# Antibody substitutions against the pyocin activator PrtN

The target was the pyocin activator protein PrtN from Pseudomonas.

Target sequence: MREDIEIEALASELEDDLVDRYGLMLGSNALSRELGYASHEAFRKAKQRGRIEVPLFDVPNRRGSFALSKEVATWIAKQRLSLAKLPDGMQEEAQ

Starting antibody Fv, numbered sequentially along each chain: VH: EVQLVESGGGLVQPGGSLRLSCAASGFTFDDYLIHWVRQAPGKGLEWVASIRPETGKTSYADSVKGRFTISADTSKNTAYLQMNSLRAEDTAVYYCARRRSLSLQYPEIFGLDYWGQGTLVTVSS VL: DIQMTQSPSSLSASVGDRVTITCRASQSINSYRLAWYQQKPGKAPKLLIYSASTLQSGVPSRFSGSRSGTDFTLTISSLQPEDFATYYCQQSSSVRTWTFGQGTKVELK

A model of the two together, with the target as the first chain:
């Protein structure tokens, strides 16, 4: 399906950028930022309520929750393409 | 307003060294990657190096690996290109340019959306 | 490693002509990794199109980008006097590693 191919293409590019920044996985602070929460507290409350759609996992002897960069990238790509377009202010103008 | 200002170009002998600077203003430096792209007289564009200032991660074209080092000082909003063991074929105008990092707010792959004016490096005996 | 081959290397055209420039990738690439730039003599390049077909803000709608297989195309629907310039395609093999085509010079006939 063409839509699935576009999601995979965008997710692949987003994954490359996330891996470049964070490595193979994101901890809670990075997740809060990349999933668009206003604060880490807002992210924590959403997690507590089971509202985080990206698969989370715990790592032994590490605090907080983690997600794979690939799964975060896929989720972002799906949001972008299911909305058809982002608000004009989020599509950056030069200058 | 967005600005990228290159400096440090000049005349240098083969085997010499030169350090270029790219001073940025008018945008959040850590939201962008910085690239150096050069253009030899009468020739096309050649990508040279890039850096993600937030993490310090770098990449280089094969033609400059081992001789050039890109770096950034986020406290000064400035990227640098240290060029060592210069050769005649390194003669070019050197541009710095920026690309926005991807995020939920900006989930598109932007090109190099702003370029500096360039600085000329001439390597000749 | 991916090479980008532009064609033609130069062309002559008149104001009002439809101009088409092709950039061929040596293997299939993700459209999100392709951009087009315009450069006038003595000036820095200017981004025209990113992600193969998305116009940069402030770029006239007479510019468009498209893809067929490994061929990416820049089209100027009606050439204007300010469009005489050299055009470059560019792809990235990673978020930090970039390759330009050799350029296409568009000259006044």
């Amino acid at each position: 399906m063409r839509e699935d191919i576009e999601i995979e293409a965008l997710a692949s590019e987003l994954e490359d950028d996330l891996v470049d920044r964070y490595g193979l996985m994101l901890g809670s602070n990075a997740l809060s930022r990349e999933l668009g929460y206003a604060s880490h507290e807002a992210f924590r409350k959403a997690k507590q309520r089971g509202r985080i759609e990206v698969p989370l996992f715990d790592v032994p002897n590490r605090r907080g929750s983690f997600a794979l960069s690939k799964e975060v990238a896929t989720w972002i790509a799906k949001q972008r393409l299911s909305l058809a377009k982002l608000p004009d202010g989020m599509q950056e103008e030069a200058q | 307003e967005v600005q990228l200002v290159e400096s440090g170009g000049g005349l240098v002998q083969p085997g010499g060294s030169l350090r270029l600077s790219c001073a940025a203003s008018g945008f959040t430096f850590d939201d962008y990657l910085i690239h150096w792209v050069r253009q030899a007289p009468g020739k096309g564009l050649e990508w040279v190096a890039s850096i993600r200032p937030e993490t310090g991660k770098t990449s280089y074209a094969d033609s400059v690996k081992g001789r050039f080092t890109i770096s950034a000082d986020t406290s000064k909003n400035t990227a640098y290109l240290q060029m060592n063991s210069l050769r005649a074929e390194d003669t070019a105008v050197y541009y710095c340019a920026r690309r926005r990092s991807l995020s939920l707010q900006y989930p598109e792959i932007f090109g190099l959306d702003y370029w500096g004016q360039g600085t000329l490096v001439t390597v000749s005996s | 490693d991916i090479q980008m081959t532009q064609s033609p290397s130069s062309l002559s055209a008149s104001v009002g002509d439809r101009v088409t420039i092709t950039c061929r990738a040596s293997q299939s690439i993700n459209s999100y990794r392709l951009a087009w730039y315009q450069q006038k003599p003595g000036k820095a390049p200017k981004l025209l199109i990113y992600s193969a077909s998305t116009l940069q803000s402030g770029v006239p709608s007479r510019f468009s980008g498209s893809r067929s297989g490994t061929d990416f195309t820049l089209t100027i629907s009606s050439l204007q006097p300010e469009d005489f310039a050299t055009y470059y395609c560019q792809q990235s093999s990673s978020v930090r590693t970039w390759t330009f085509g050799q350029g296409t010079k568009v000259e006044l006939k």

All structures and binding effects described here were inferred by computation, and none was observed in an experiment.

## Step 1: heavy-chain R52L/L104T

R52L removed a positive charge from CDR-H2, and L104T put a small polar side chain in place of a leucine in CDR-H3. The starting design had no reliable placement on the target, so neither original residue had known partners.

The pair was predicted to bind worse and was dropped. Its placement was also uncertain, and the two effects could not be separated.

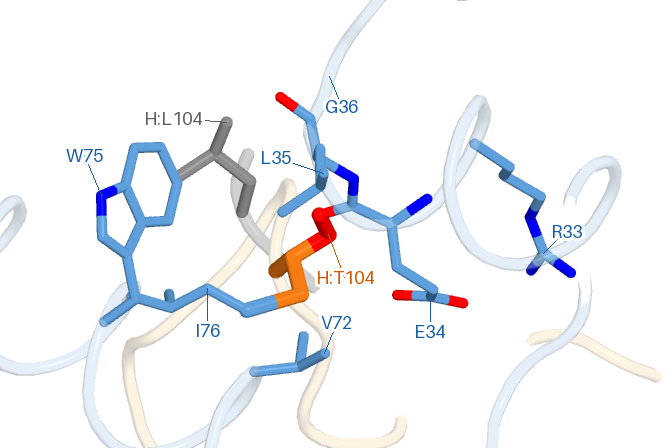
Heavy-chain L104T near target E34, L35, W75 and I76, with the old side chain in gray, the new one in orange and target residues in blue. Throughout, dashed lines are the polar contacts of just the one model drawn; the text goes by what most predictions agree on, which may be fewer bonds.

## Step 2: heavy-chain T55D

This substitution added a negative charge to CDR-H2, replacing a threonine whose contacts were unknown. It was predicted to be harmful, and T55 stayed. The binding mode remained unresolved, leaving no structural explanation.

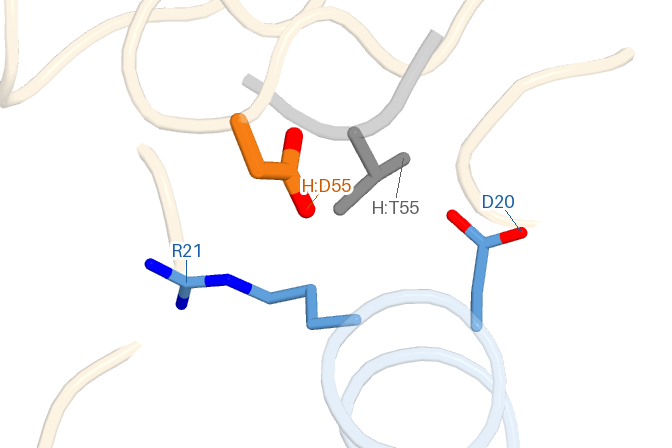
Heavy-chain T55D with target D20 and R21.

## Step 3: heavy-chain R52N

Heavy-chain R52, still without assignable partners, became a shorter, neutral asparagine. The variant was predicted to bind worse than the start and was set aside. Asparagine can form hydrogen bonds but lacks arginine's reach and charge. Either might have mattered, though the model was too uncertain to tell.

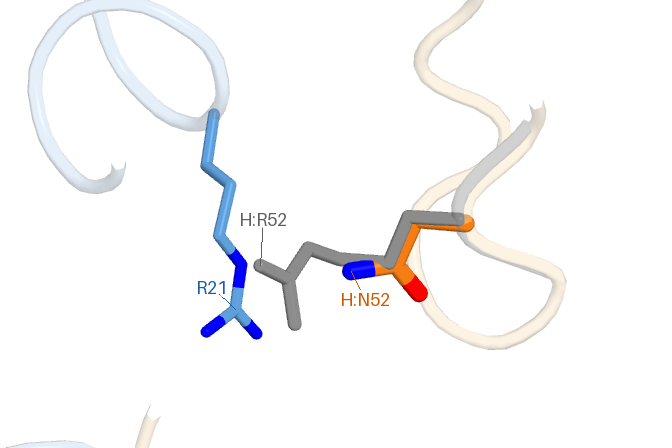
Heavy-chain R52N near target R21, with the old binder overlaid on the new pose.

## Step 4: heavy-chain L102E

In CDR-H3, glutamate replaced a leucine with no established contacts. The change was predicted to be harmful, so leucine was retained. No dependable complex emerged, and a preference for a nonpolar side chain here was only a possibility.

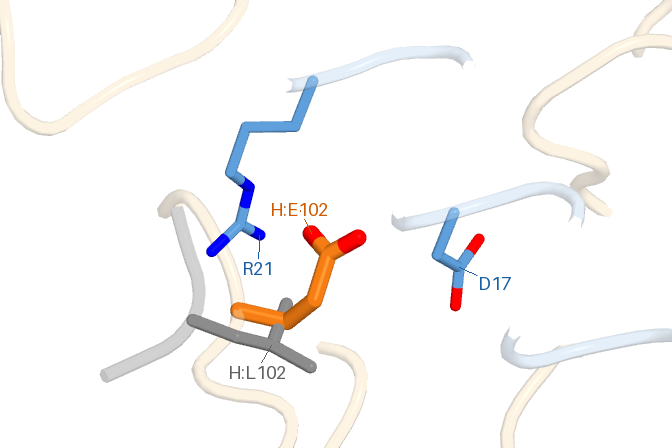
Heavy-chain L102E near target D17 and R21, with the old binder overlaid on the new pose.

## Step 5: heavy-chain E54R

E54R reversed the charge of a CDR-H2 residue whose partners were undefined. This variant was predicted to bind worse and was discarded. Its position on the target was too uncertain to reveal why.

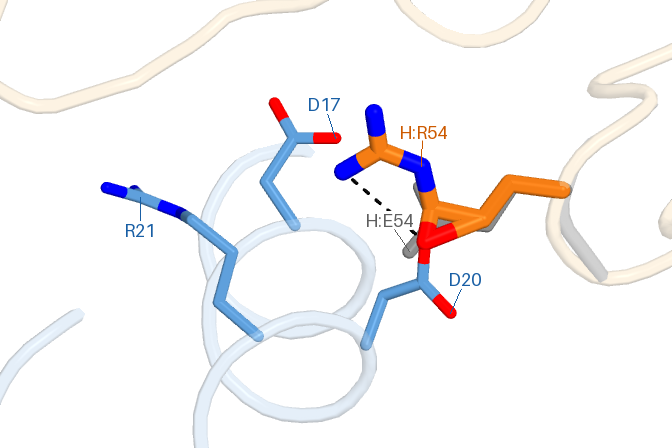
Heavy-chain E54R near target D17, D20 and R21, with the old binder overlaid on the new pose.

## Step 6: light-chain R33H

A CDR-L1 arginine, also without known contacts, gave way to a shorter and mostly neutral histidine. The substitution was predicted to be harmful and was not kept. Losing a positive charge could be costly against an acidic target, but no trustworthy structure supported that reading.

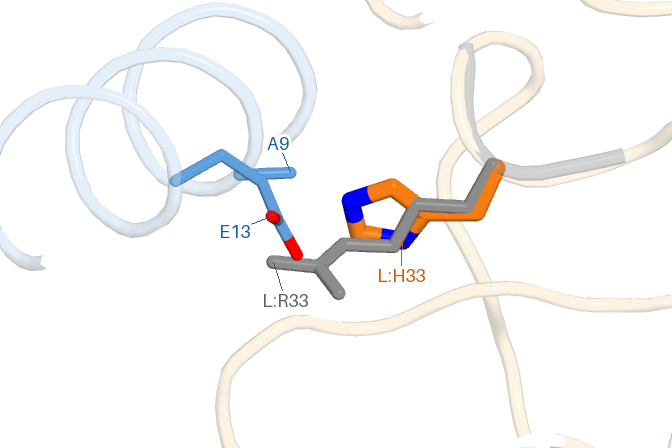
Light-chain R33H near target A9 and E13, with the old binder overlaid on the new pose.

## Step 7: heavy-chain R52E

Here the arginine at heavy-chain 52, its partners still unknown, became a negatively charged glutamate. The result was predicted to bind worse, and the start remained the running best. The complex was again unresolved, although every replacement of this residue so far had removed its positive charge.

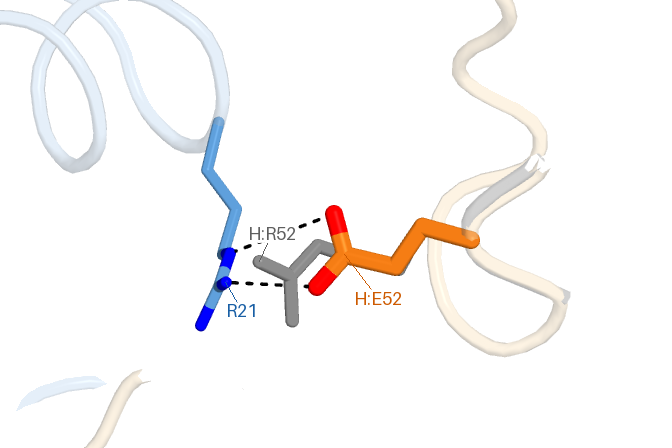
Heavy-chain R52E near target R21, with the old binder overlaid on the new pose.

## Step 8: heavy-chain F110V

Toward the end of CDR-H3, a small branched valine replaced a phenylalanine with no assignable contacts.

The variant was predicted to bind far better and became the running best. The antibody now had a credible placement, yet heavy-chain V110 made no lasting contact with the target. The benefit was probably indirect, perhaps because the smaller side chain let the loop adopt a more suitable shape.

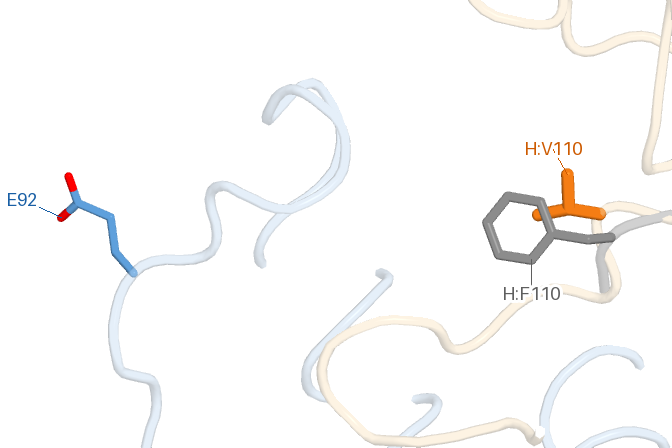
Heavy-chain F110V with target E92.

## Step 9: heavy-chain Q105F

Heavy-chain Q105, in the middle of CDR-H3, had no persistent partner on the target. Exchanging it for phenylalanine was predicted to be helpful, and the substitution was carried forward. The ring had no persistent partner in this model either, so direct contacts did not explain the gain.

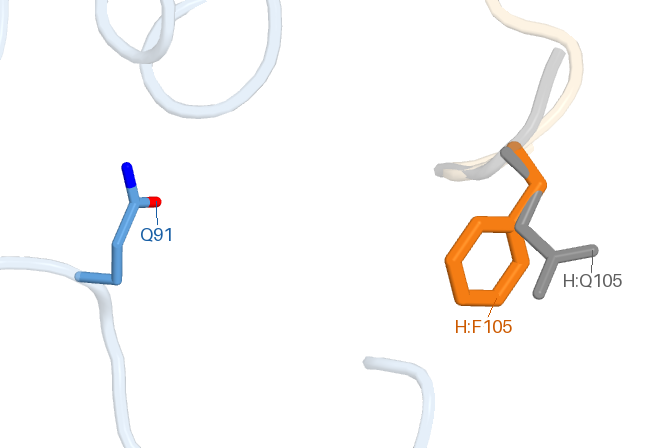
Heavy-chain Q105F with target Q91.

## Step 10: light-chain Y32N/V95T

Light-chain Y32, in CDR-L1, lay against A9 and L10 of a target helix. Light-chain V95, in CDR-L3, rested on D16 and D20 farther along it. Both were replaced with small polar residues.

This design was predicted to bind far worse and was rejected. The threonine kept the valine's partners, while the asparagine traded the ring's packing for a hydrogen bond to the backbone of target A9. Other polar contacts shifted: heavy-chain K57 gained a salt bridge to target D20, for example, and heavy-chain E54 lost one to target R21. Uncovering the nonpolar A9 and L10 patch was a plausible cause, but neither substitution was tested alone.

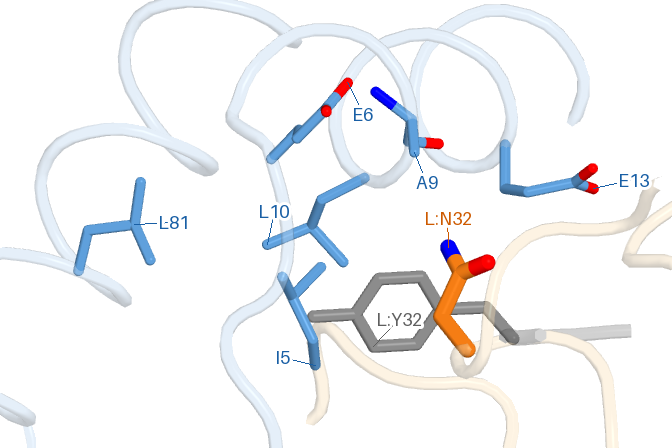
Light-chain Y32N with target E6, A9, L10 and E13.

## Step 11: heavy-chain F29I

Heavy-chain F29, in CDR-H1, did not regularly touch the target. Isoleucine in its place was predicted to be harmless but no improvement, so the running best stood. The new residue also stayed out of the interface, which probably explained the tolerance. A new contact between heavy-chain S101 and target R21 brought no evident advantage.

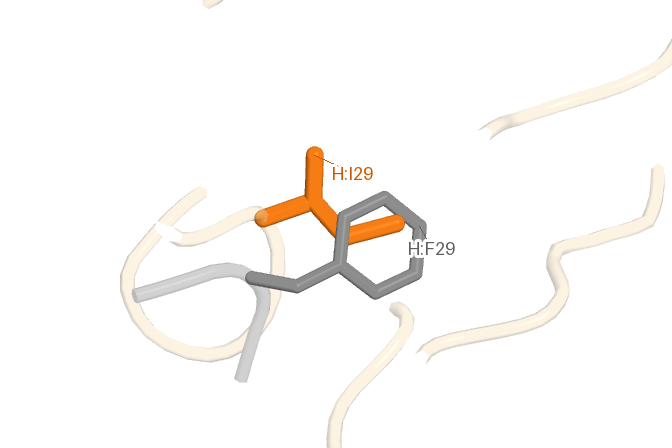
Heavy-chain F29I, with no target residue close enough to be drawn.

## Step 12: heavy-chain E108F/light-chain W98L

Heavy-chain E108, in CDR-H3, only grazed target L10 and R80, and light-chain W98, in CDR-L3, had no stable target contact. They became phenylalanine and leucine, respectively.

Together they were predicted to be helpful, and both entered the running best. Heavy-chain F108 settled against target L10 and L81, light-chain L98 stayed clear of the target, and heavy-chain K57 lost its packing against target D20. A ring should suit two leucines better than a carboxylate, which is costly to take out of water. Even so, an indirect contribution from W98L could not be excluded.

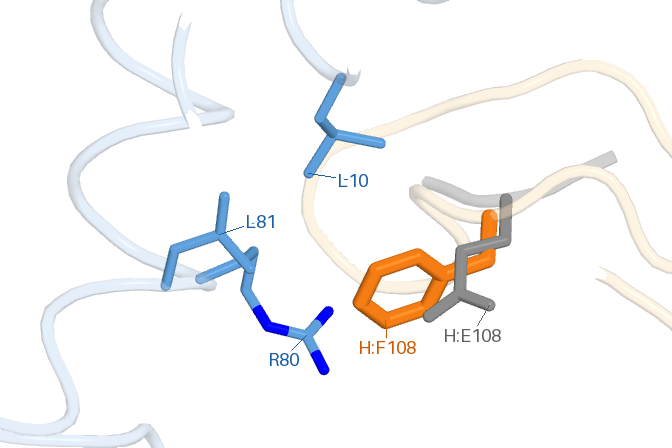
Heavy-chain E108F with target L10, R80 and L81.

## Step 13: heavy-chain R52S

In the running best, heavy-chain R52 formed salt bridges with target D17 and D20. It also lay against D20 and R21, despite sharing the latter's positive charge.

With serine in its place, the design was predicted to bind far worse, and arginine was kept. The variant no longer had a reliable placement. A long cation bridging the aspartates probably anchored the complex, outweighing any repulsion from target R21. This also fitted the results with asparagine, glutamate and, in a paired change, leucine.

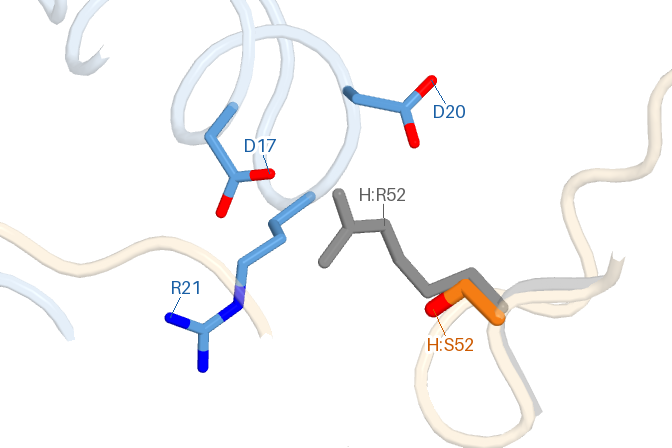
Heavy-chain R52S near target D17, D20 and R21, with the variant overlaid on the earlier design's pose.

## Step 14: heavy-chain S101L

Heavy-chain S101, in CDR-H3, sat against target R21. Enlarging it to leucine was predicted to be very harmful, and the change was dropped.

The leucine lost that contact and only brushed target D17. Heavy-chain K57 regained its packing against target D20, but heavy-chain F108 parted from target L81. A bulky nonpolar group probably fitted this charged spot poorly and displaced the loop.

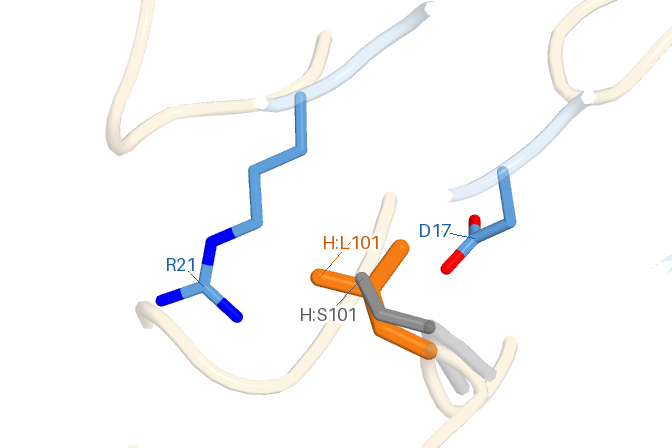
Heavy-chain S101L with target D17 and R21.

## Step 15: heavy-chain L102A

The side chain of heavy-chain L102 spread across target E13, L14 and D17, and its backbone hydrogen-bonded to D17. Trimmed to alanine, it gave a design predicted to bind far worse, which was discarded.

Alanine kept the contacts with target D17 but no longer reached E13 or L14. Along the loop, heavy-chain L104 lost its hold on target R80, and heavy-chain F108 left target L81. New contacts, including a salt bridge from heavy-chain D31 to target R21, did not compensate. Leucine's nonpolar bulk probably seated the loop on the helix, a role for which the glutamate of step 4 was also poorly suited.

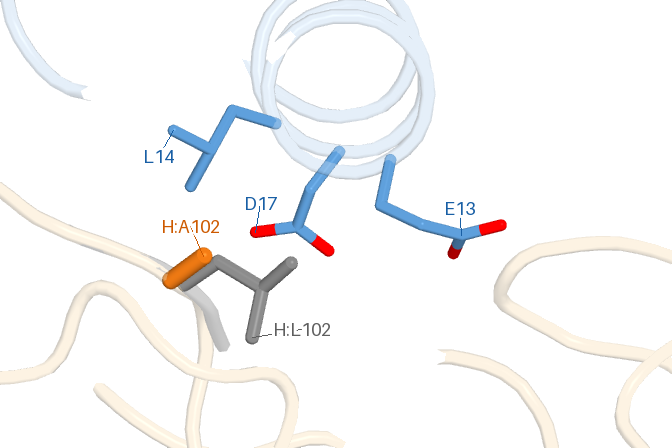
Heavy-chain L102A with target E13, L14 and D17.

## Step 16: heavy-chain F108Y

This substitution added a hydroxyl to the ring lying against target L10 and L81. It was predicted to leave binding about the same, and phenylalanine stayed. Tyrosine kept target L10 but lost L81, while heavy-chain K57 again met target D20. Either ring seemed acceptable, which suggested that the L81 contact was dispensable.

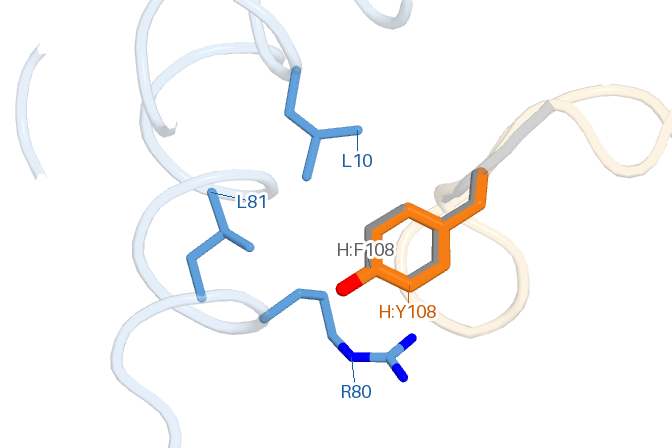
Heavy-chain F108Y with target L10, R80 and L81.

## Step 17: heavy-chain S103H/L104M

Heavy-chain S103 made only glancing contact with target L14, E34 and I76. Its neighbor L104 nestled against target W75, I76 and R80, with a backbone hydrogen bond to R80. They became histidine and methionine, respectively.

The combination was predicted to be harmful and was not adopted. Histidine formed hydrogen bonds to target R21 and E34. Methionine kept the backbone bond and the packing on W75 and I76, but lay against Q79 instead of R80, and heavy-chain F108 lost target L81. The new hydrogen bonds may not have repaid the altered packing, although neither substitution could be singled out.

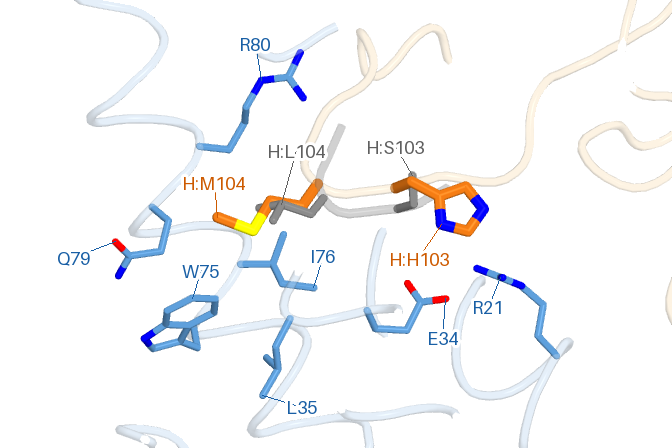
Heavy-chain S103H/L104M with target R21, E34, W75, I76, Q79 and R80.

## Step 18: heavy-chain E54Q

Heavy-chain E54 formed a salt bridge with target R21. Glutamine, similar in shape but neutral, was predicted to be harmless without offering a gain, so glutamate remained.

The glutamine still rested against target R21. Heavy-chain K57 gained packing against target D20, and light-chain V95 lost it against D16. The salt bridge therefore seemed to contribute little. The arginine of step 5 may have suffered more from bringing a like charge near target R21 than from removing the acid.

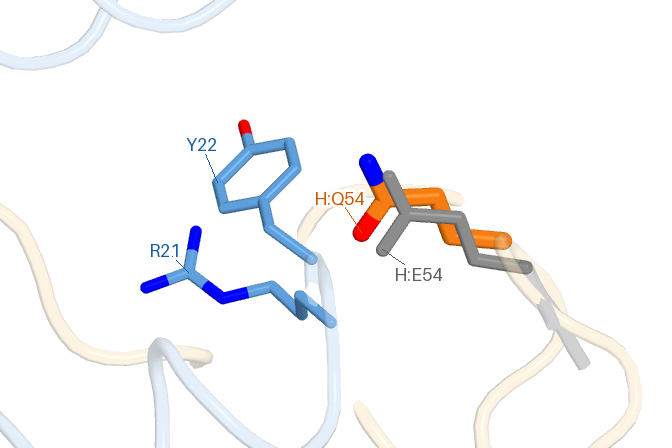
Heavy-chain E54Q with target R21 and Y22.

## The final design

The best design overall came from step 12 and carried heavy-chain Q105F/E108F/F110V with light-chain W98L. It was predicted to bind far better than the start, through a well-defined interface in which heavy-chain F105 now lay against G36 in a target loop.

Final sequence: VH: EVQLVESGGGLVQPGGSLRLSCAASGFTFDDYLIHWVRQAPGKGLEWVASIRPETGKTSYADSVKGRFTISADTSKNTAYLQMNSLRAEDTAVYYCARRRSLSLFYPFIVGLDYWGQGTLVTVSS VL: DIQMTQSPSSLSASVGDRVTITCRASQSINSYRLAWYQQKPGKAPKLLIYSASTLQSGVPSRFSGSRSGTDFTLTISSLQPEDFATYYCQQSSSVRTLTFGQGTKVELK

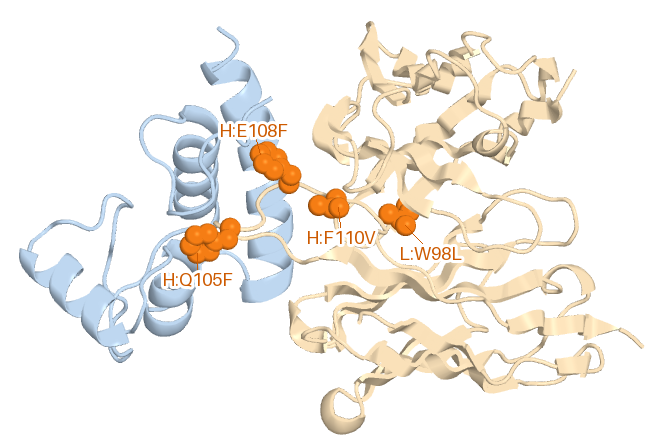
The final complex, with the target in pale blue, the binder in pale orange and side chains that differ from the start as orange spheres.

## What the predictions favored against PrtN

The predictions favored positive side chains along the target's acidic helix. Heavy-chain R52, paired with target D17 and D20, had the strongest support. Light-chain R33 paired with target E13 and D16, and its replacement was also unfavorable. Heavy-chain R99 and light-chain R96 met target D17 and D20, respectively, but were never varied.

The models also favored nonpolar cover beside those charges, most clearly leucine at heavy-chain 102 against target E13 and L14. Either phenylalanine or tyrosine served at heavy-chain 108 against target L10. Heavy-chain L104 on target W75 and I76, and light-chain Y32 on target A9 and L10, looked worth keeping, though they were changed only in pairs. Within CDR-H3, valine at 110 and phenylalanine at 105 were preferred for reasons the contacts did not settle.

Near target R21, the predictions favored a small serine at heavy-chain 101, threonine over aspartate at 55, and glutamate or glutamine over arginine at 54. The changes to avoid were removing the anchoring positive charges, adding bulk at heavy-chain 101, shrinking or charging heavy-chain 102, and giving up nonpolar packing for extra hydrogen bonds.